Scientist: A lone tryptophan sits on a strand at the binding site of our target, small ribosomal subunit protein bS6.

The target: MKKYELMVIYEPALKEEGVKKEISLLKEKISSLKASIVKEDYWGIKDLAYEMEKNTSGYYNLLHVELNPDQINEITLFLRRHKSGVLRFLLTEI

The starting minibinder: ESRFAKALARFKKMIAENKDGDPKEPLREFMREVEDLLSSENLKEDKEEFRRFLRELRPLFASFPIDDDEDDDELDKYIKNILRKLRKKIN

Predicted starting complex, target first:
């Protein structure tokens, strides 16, 4: 098990309620892999550095997770295949 | 007024001025500058300054349009390497 930071940016069209649903789905996926969520830091809506799919802002959420490195691909595939709402993510080891 | 804070300010100015251009080139220039600073023999910044810099870089790097195409794999690795080097300074 190693510690990771996962920053996810959600599209603003989801609104707060939709973002909370997507965060819950991600947390369920992480838990299904027997990984653990250590901390969540919800940043709310922030400007993007560059326009992204005609969005100039997004909802940012930061998770601290403990994962087996073998599980990284499952999480990144989930985020990339989940076509509703995720604009970008950054997963880095800490 | 750290050198890292100055580099970050310059980068933010470049992306504001290059709004219609390719965002990857300003990002590459910035990362090269940061890597040079991190390799400097005369690093005077303390752990708190590196923590502040990391806190600024996380959302910034996450917001760039880096997708699963082949050209973006090299950039993604470079971003992760910079973050890894920064975390080592904080350790």
């Amino acid at each position: 098990m190693k510690k990771y930071e996962l920053m996810v940016i959600y599209e603003p069209a989801l609104k707060e309620e939709g973002v909370k649903k997507e965060i819950s789905l991600l947390k369920e996926k992480i838990s299904s892999l027997k990984a653990s969520i250590v901390k969540e830091d919800y940043w709310g809506i922030k400007d993007l550095a560059y326009e992204m799919e005609k969005n100039t802002s997004g909802y940012y959420n930061l998770l601290h997770v403990e994962l087996n490195p073998d599980q990284i691909n499952e999480i990144t595939l989930f985020l990339r295949r989940h076509k509703s709402g995720v604009l970008r993510f950054l997963l880095t080891e800490i | 007024e750290s050198r890292f804070a100055k580099a970050l300010a310059r980068f933010k100015k470049m992306i504001a001025e290059n709004k219609d251009g390719d965002p990857k080139e300003p990002l590459r220039e910035f990362m090269r500058e940061v890597e040079d600073l991190l390799s400097s023999e005369n690093l005077k910044e303390d752990k708190e300054e590196f923590r502040r810099f990391l806190r600024e870089l996380r959302p910034l790097f996450a917001s760039f349009p880096i997708d699963d195409d082949e050209d973006d794999d090299e950039l993604d690795k470079y971003i992760k390497n910079i973050l890894r080097k920064l975390r080592k300074k904080i350790n």

Colleague: Structures and binding changes alike are computed from modelled interfaces, not measured.

Scientist: The first round swaps binder residues with no steady target contact. Relative to the start, is A16→K/D20→Y predicted to bind tighter or looser?

Colleague: Neither; predicted affinity is about level. Binder Y20 only grazes target Y50 and E51, probably too lightly to matter. Only improvements carry forward, so the start remains the running best.

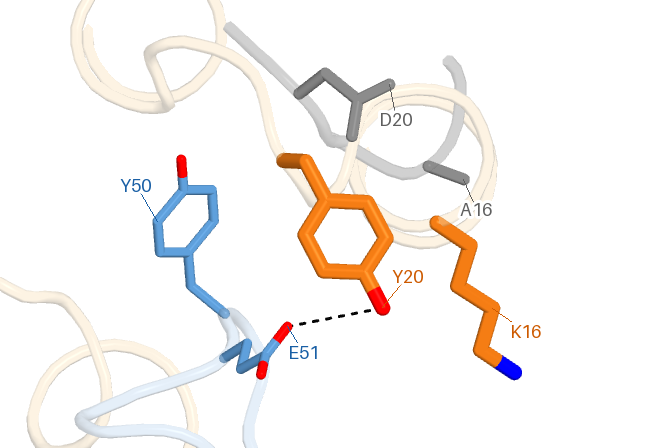
A16→K/D20→Y with target Y50 and E51, showing old side chains in gray, new ones in orange and target residues in blue. Only one of the repeated predictions is pictured each time, with dashes for its possible hydrogen bonds; the text counts only contacts that most of the models share.

Scientist: Binder R55 brushes target W43, while D72 has no steady partner. Does R55→E/D72→R bring stronger predicted binding?

Colleague: No, it roughly matches. Binder E55 lacks steady contact, R72 nears the like-charged target R80, and binder D68 loses its salt bridge there. New packing of binder I79 against target L90 may compensate.

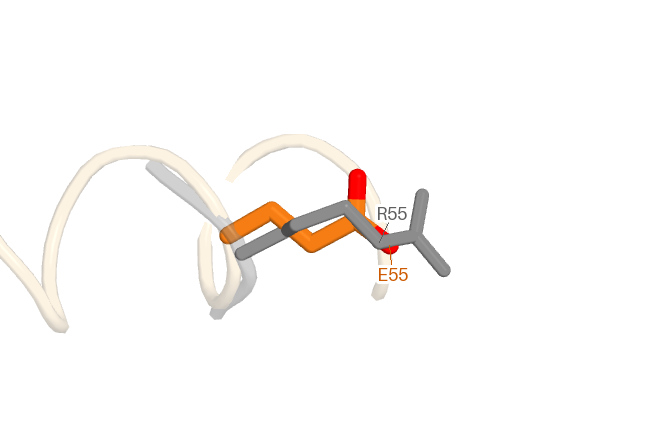
R55→E, with no target residue close enough to draw.

Scientist: On binder helix 3, A62 rests against target M7 and L90, while S63 meets target L48 and hydrogen-bonds to A49's backbone. Would A62→H/S63→D be a predicted gain or loss?

Colleague: A large loss, with no reliable placement of the binder. Histidine may crowd the hydrophobic patch, or aspartate may bury a charge.

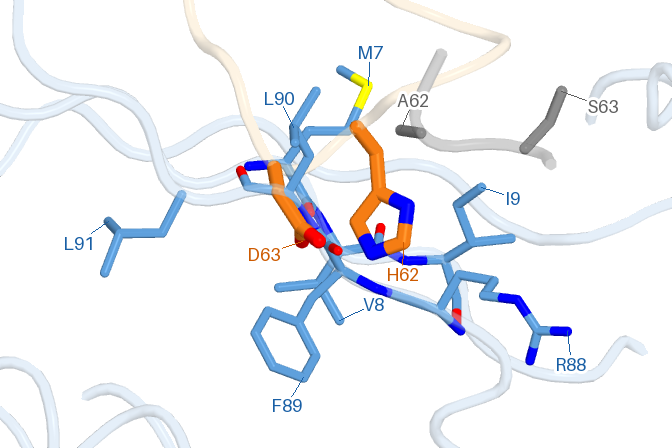
A62→H/S63→D laid onto the earlier pose, with target M7, I9, R88 and L90.

Scientist: How's modelled binding affected by A16→K alone, at that noncontacting helix 1 position?

Colleague: It isn't, really. Lysine finds no steady partner either, which probably explains it.

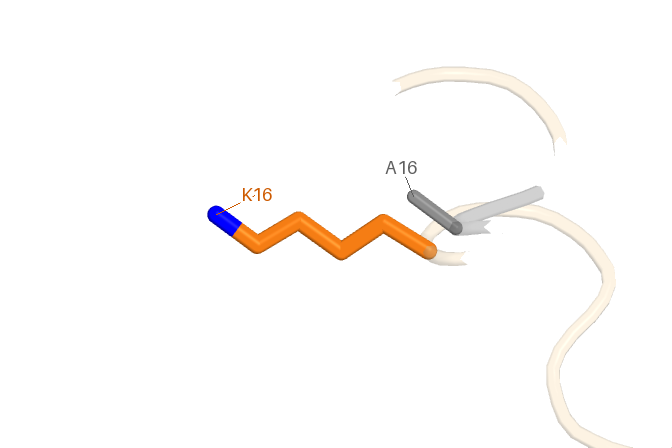
A16→K, with no target residue within drawing range.

Scientist: Binder D22 has no steady contact, but P59 nestles against target M7, W43 and Y60. Quick check on D22→A/P59→V: gain, loss, or wash?

Colleague: A predicted loss, and the pose becomes uncertain. Proline's compact ring may suit that aromatic patch, though neither swap is isolated.

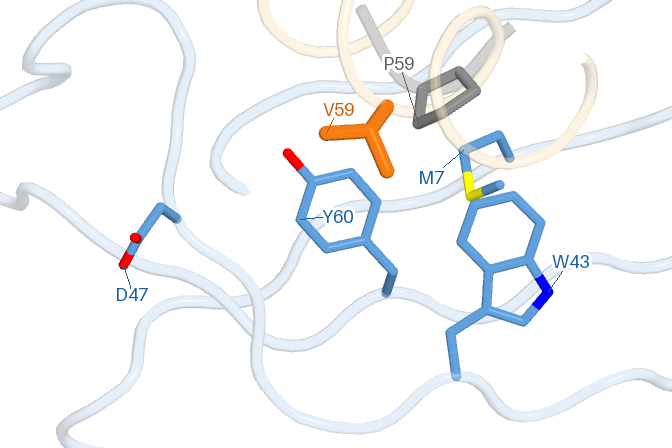
P59→V with target M7, W43 and Y60.

Scientist: Binder S63 contacts target L48 and A49. Binder R87, on helix 4, salt-bridges target E5, hydrogen-bonds to T92 and E93's backbone, and lies against I94. Would S63→W/R87→K be expected to bind weaker or stronger?

Colleague: Much weaker, most likely, and no trustworthy pose emerges. Tryptophan may be too bulky, and lysine may not sustain arginine's hydrogen-bond network.

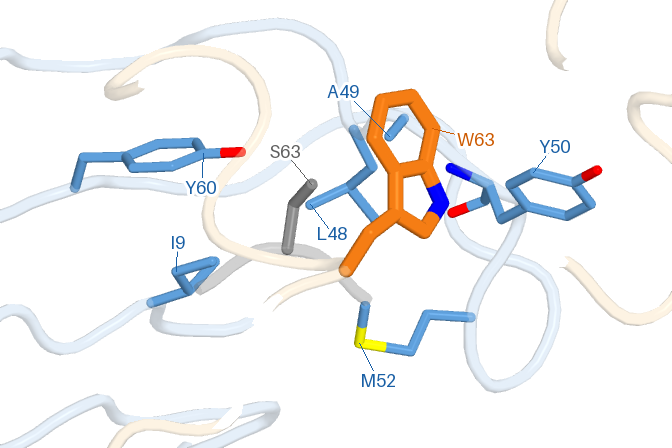
S63→W laid onto the earlier pose, with target L48, A49 and Y50.

Scientist: Binder R58, on helix 3, salt-bridges target E5 and touches L62. Binder K80, on helix 4, leans on target T92. Is R58→L/K80→R tighter or looser than the running best?

Colleague: Far tighter in the prediction, so both swaps carry forward. Binder L58 lightly touches target E5, M7, L62 and L90. Binder R80 keeps the target T92 contact and adds a hydrogen bond to L91's backbone. That bond, leucine's fit to a mostly nonpolar patch, or both could be responsible.

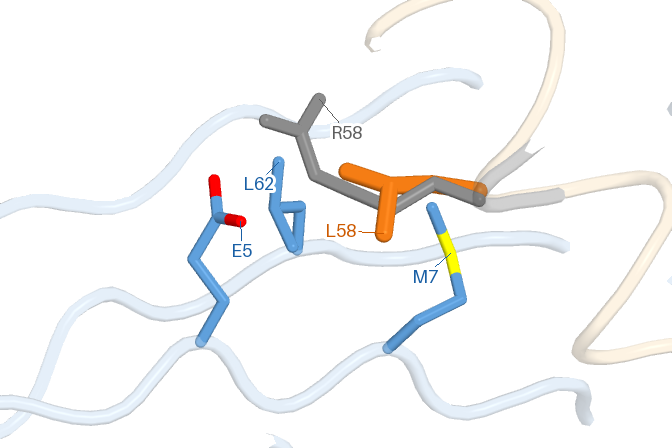
R58→L with target E5, M7 and L62.

Scientist: Binder loop residue P65 skims target R88. Does P65→V bring stronger predicted binding?

Colleague: Yes, and it joins the running best. Valine settles against target L90. Binder S63 trades its earlier contacts for backbone hydrogen bonds to target Y50 and R88, binder P59 gains packing with target M7, and binder A62 leaves target L90. Removing proline's constraint may let the backbone reseat.

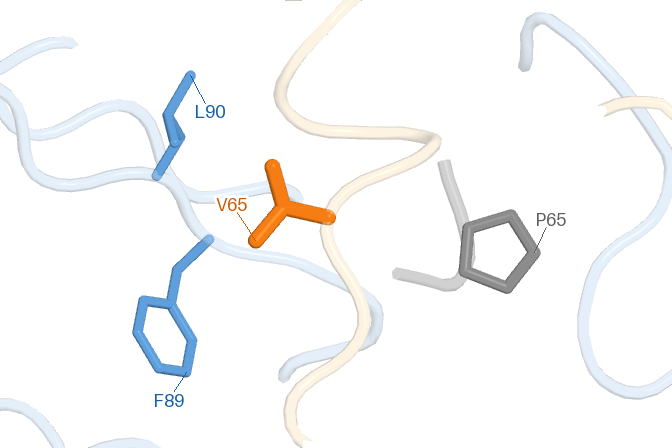
P65→V with target F89 and L90, the old binder laid onto the new pose.

Scientist: Binder D76, on helix 4, just reaches target L90. Would D76→L be a gain or a loss?

Colleague: Neither one, as modelled. Leucine also only grazes L90, apparently burying little, and binder R80 stops packing against target T92.

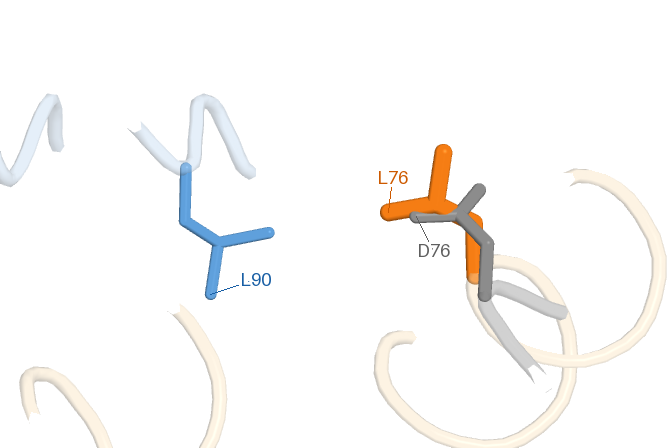
D76→L with target L90.

Scientist: Binder L54, on helix 3, brushes target E5. How's predicted binding affected by L54→R?

Colleague: Hardly at all. R54 salt-bridges target E5, but binder R87 loses its own bridge there and its hydrogen bond to target T92, gaining packing against E93. It looks like one arginine displacing another.

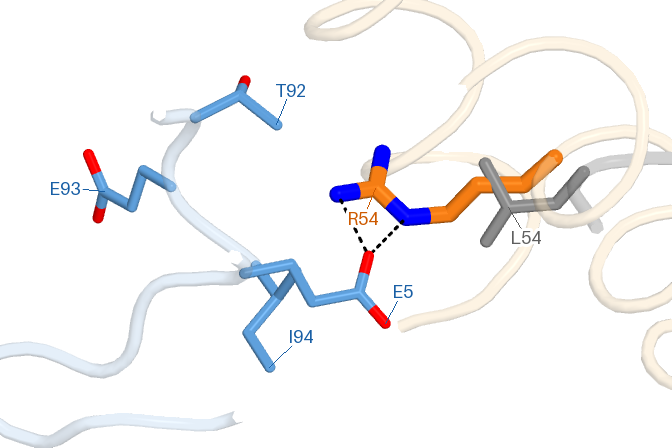
L54→R with target E5, T92, E93 and I94.

Scientist: Binder F64 lies against target Y50, while binder K19 and M31 lack steady contacts. Quick check on K19→P/M31→K/F64→I: gain, loss, or wash?

Colleague: A computed loss. Binder I64 scarcely reaches target Y50, though binder P19 and I15 now pack there, and K31 stays unengaged. Binder P59 and A62 lose target M7. Removing the aromatic ring may unsettle helix 3, but the other swaps could contribute.

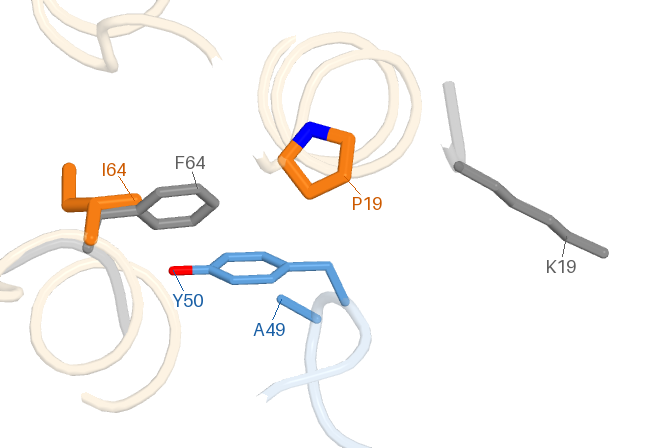
K19→P/F64→I with target A49 and Y50.

Scientist: Binder F50, on helix 3, has no lasting target contact. Would F50→L be expected to bind weaker or stronger?

Colleague: Probably neither; roughly equal. Binder A62 regains target L90, but leucine itself stays off the interface, which may be why.

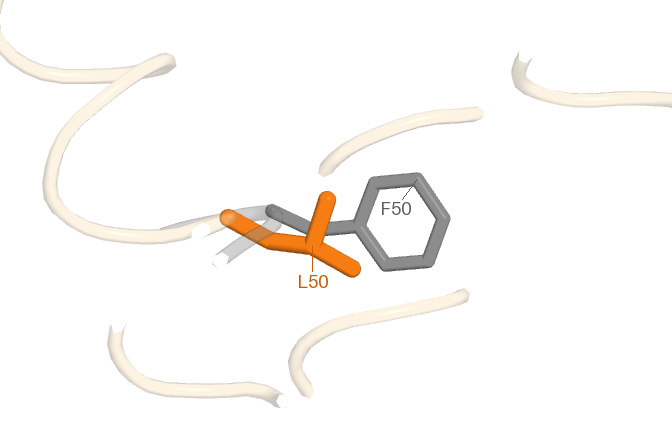
F50→L, with no target residue near enough to show.

Scientist: Binder F61, also on helix 3, grazes target L90. Is F61→Y tighter or looser than the running best?

Colleague: Looser, by prediction. Tyrosine and binder A62 both gain packing against target L90, but binder R80 and L83 lose theirs against target T92. Accommodating the hydroxyl may shift helix 4.

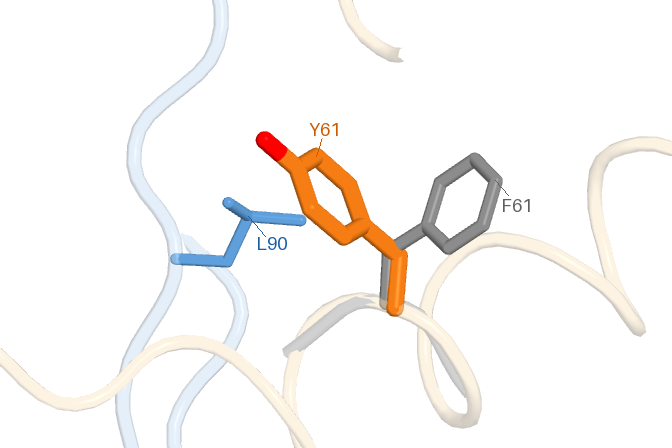
F61→Y with target L90.

Scientist: Binder P23, on helix 2, sits against target Y50, while binder K19 and D72 have no steady partners. Does K19→P/P23→L/D72→R bring stronger binding?

Colleague: Yes, stronger binding is predicted, and all three carry forward. Binder P19 and L23 make no steady contact, R72 sits near the like-charged target R80, and binder A62 loses target M7. The contacts don't explain this gain.

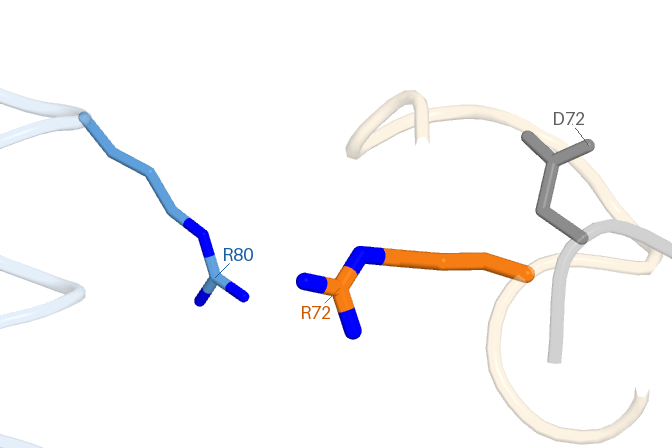
D72→R with target R80.

Scientist: Binder loop residue D67 packs against target R80 and salt-bridges it. Would D67→F be a predicted gain or loss?

Colleague: Neither one. Phenylalanine keeps the packing, and an aromatic ring against arginine may offset the lost bridge.

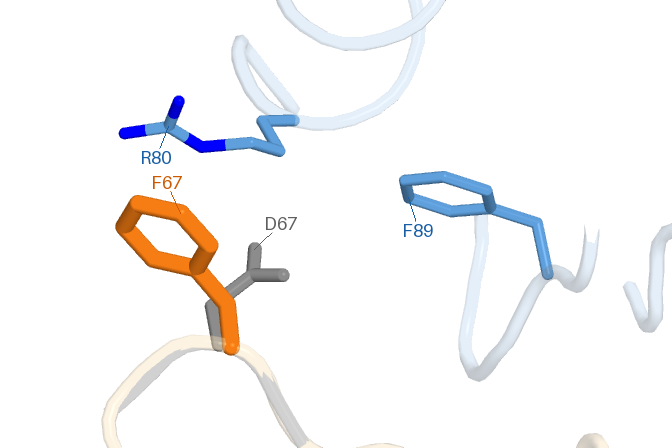
D67→F with target R80 and F89.

Scientist: Binder L58 meets target L62, binder R80 holds target L91 and T92, and binder R87 engages target E5 and T92 through I94. How's modelled binding affected by L58→E/R80→H/R87→L?

Colleague: Very negatively, leaving no dependable pose. Glutamate may repel target E5, histidine may fall short of the target backbone, and leucine's side chain cannot hydrogen-bond. Their effects can't be separated.

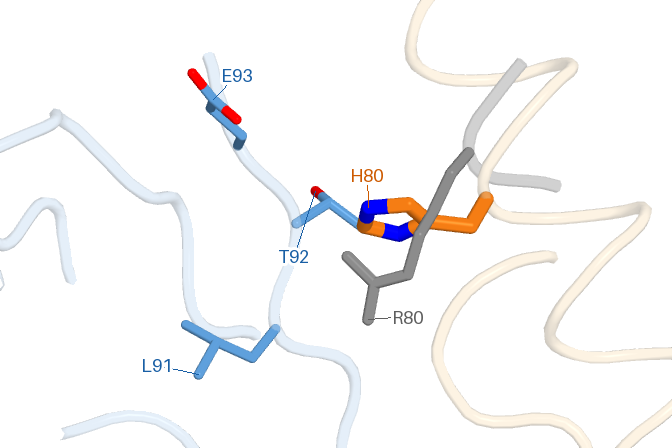
Binder R80→H laid onto the earlier pose, with target L91, T92 and E93.

Scientist: Which design is best overall?

Colleague: The one carrying K19→P/P23→L/R58→L/P65→V/D72→R/K80→R. It has a confidently modelled interface and is predicted to bind far better than the start.

Its sequence: ESRFAKALARFKKMIAENPDGDLKEPLREFMREVEDLLSSENLKEDKEEFRRFLRELLPLFASFVIDDDEDRDELDKYIRNILRKLRKKIN

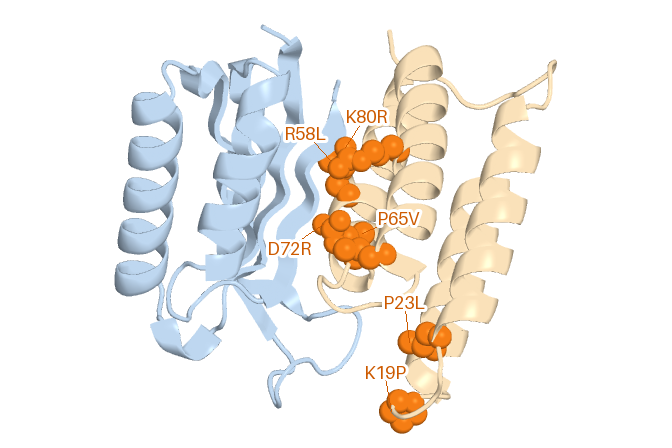
The final complex, with the target pale blue, the binder pale orange and side chains that differ from the start as orange spheres.

Scientist: So what does this target want from a binder?

Colleague: The predictions favor nonpolar side chains on helix 3 against the target's strands: binder L58 on target L62, and binder P59 among target M7, W43 and Y60. Nearby, they favor small residues at binder 62 and 63, aromatic F64 against target Y50, and valine over proline at binder 65. On helix 4, they favor arginines at 80 and 87, reaching the target backbone at L91 and E93, with R87 also pairing with target E5. Most of these preferences are inferred from combined swaps.

They argue against bulk or charge at binder 62 and 63, tyrosine at 61, and removing those arginines while placing an acid beside target E5. A new contact that merely displaces an existing one brings little predicted benefit.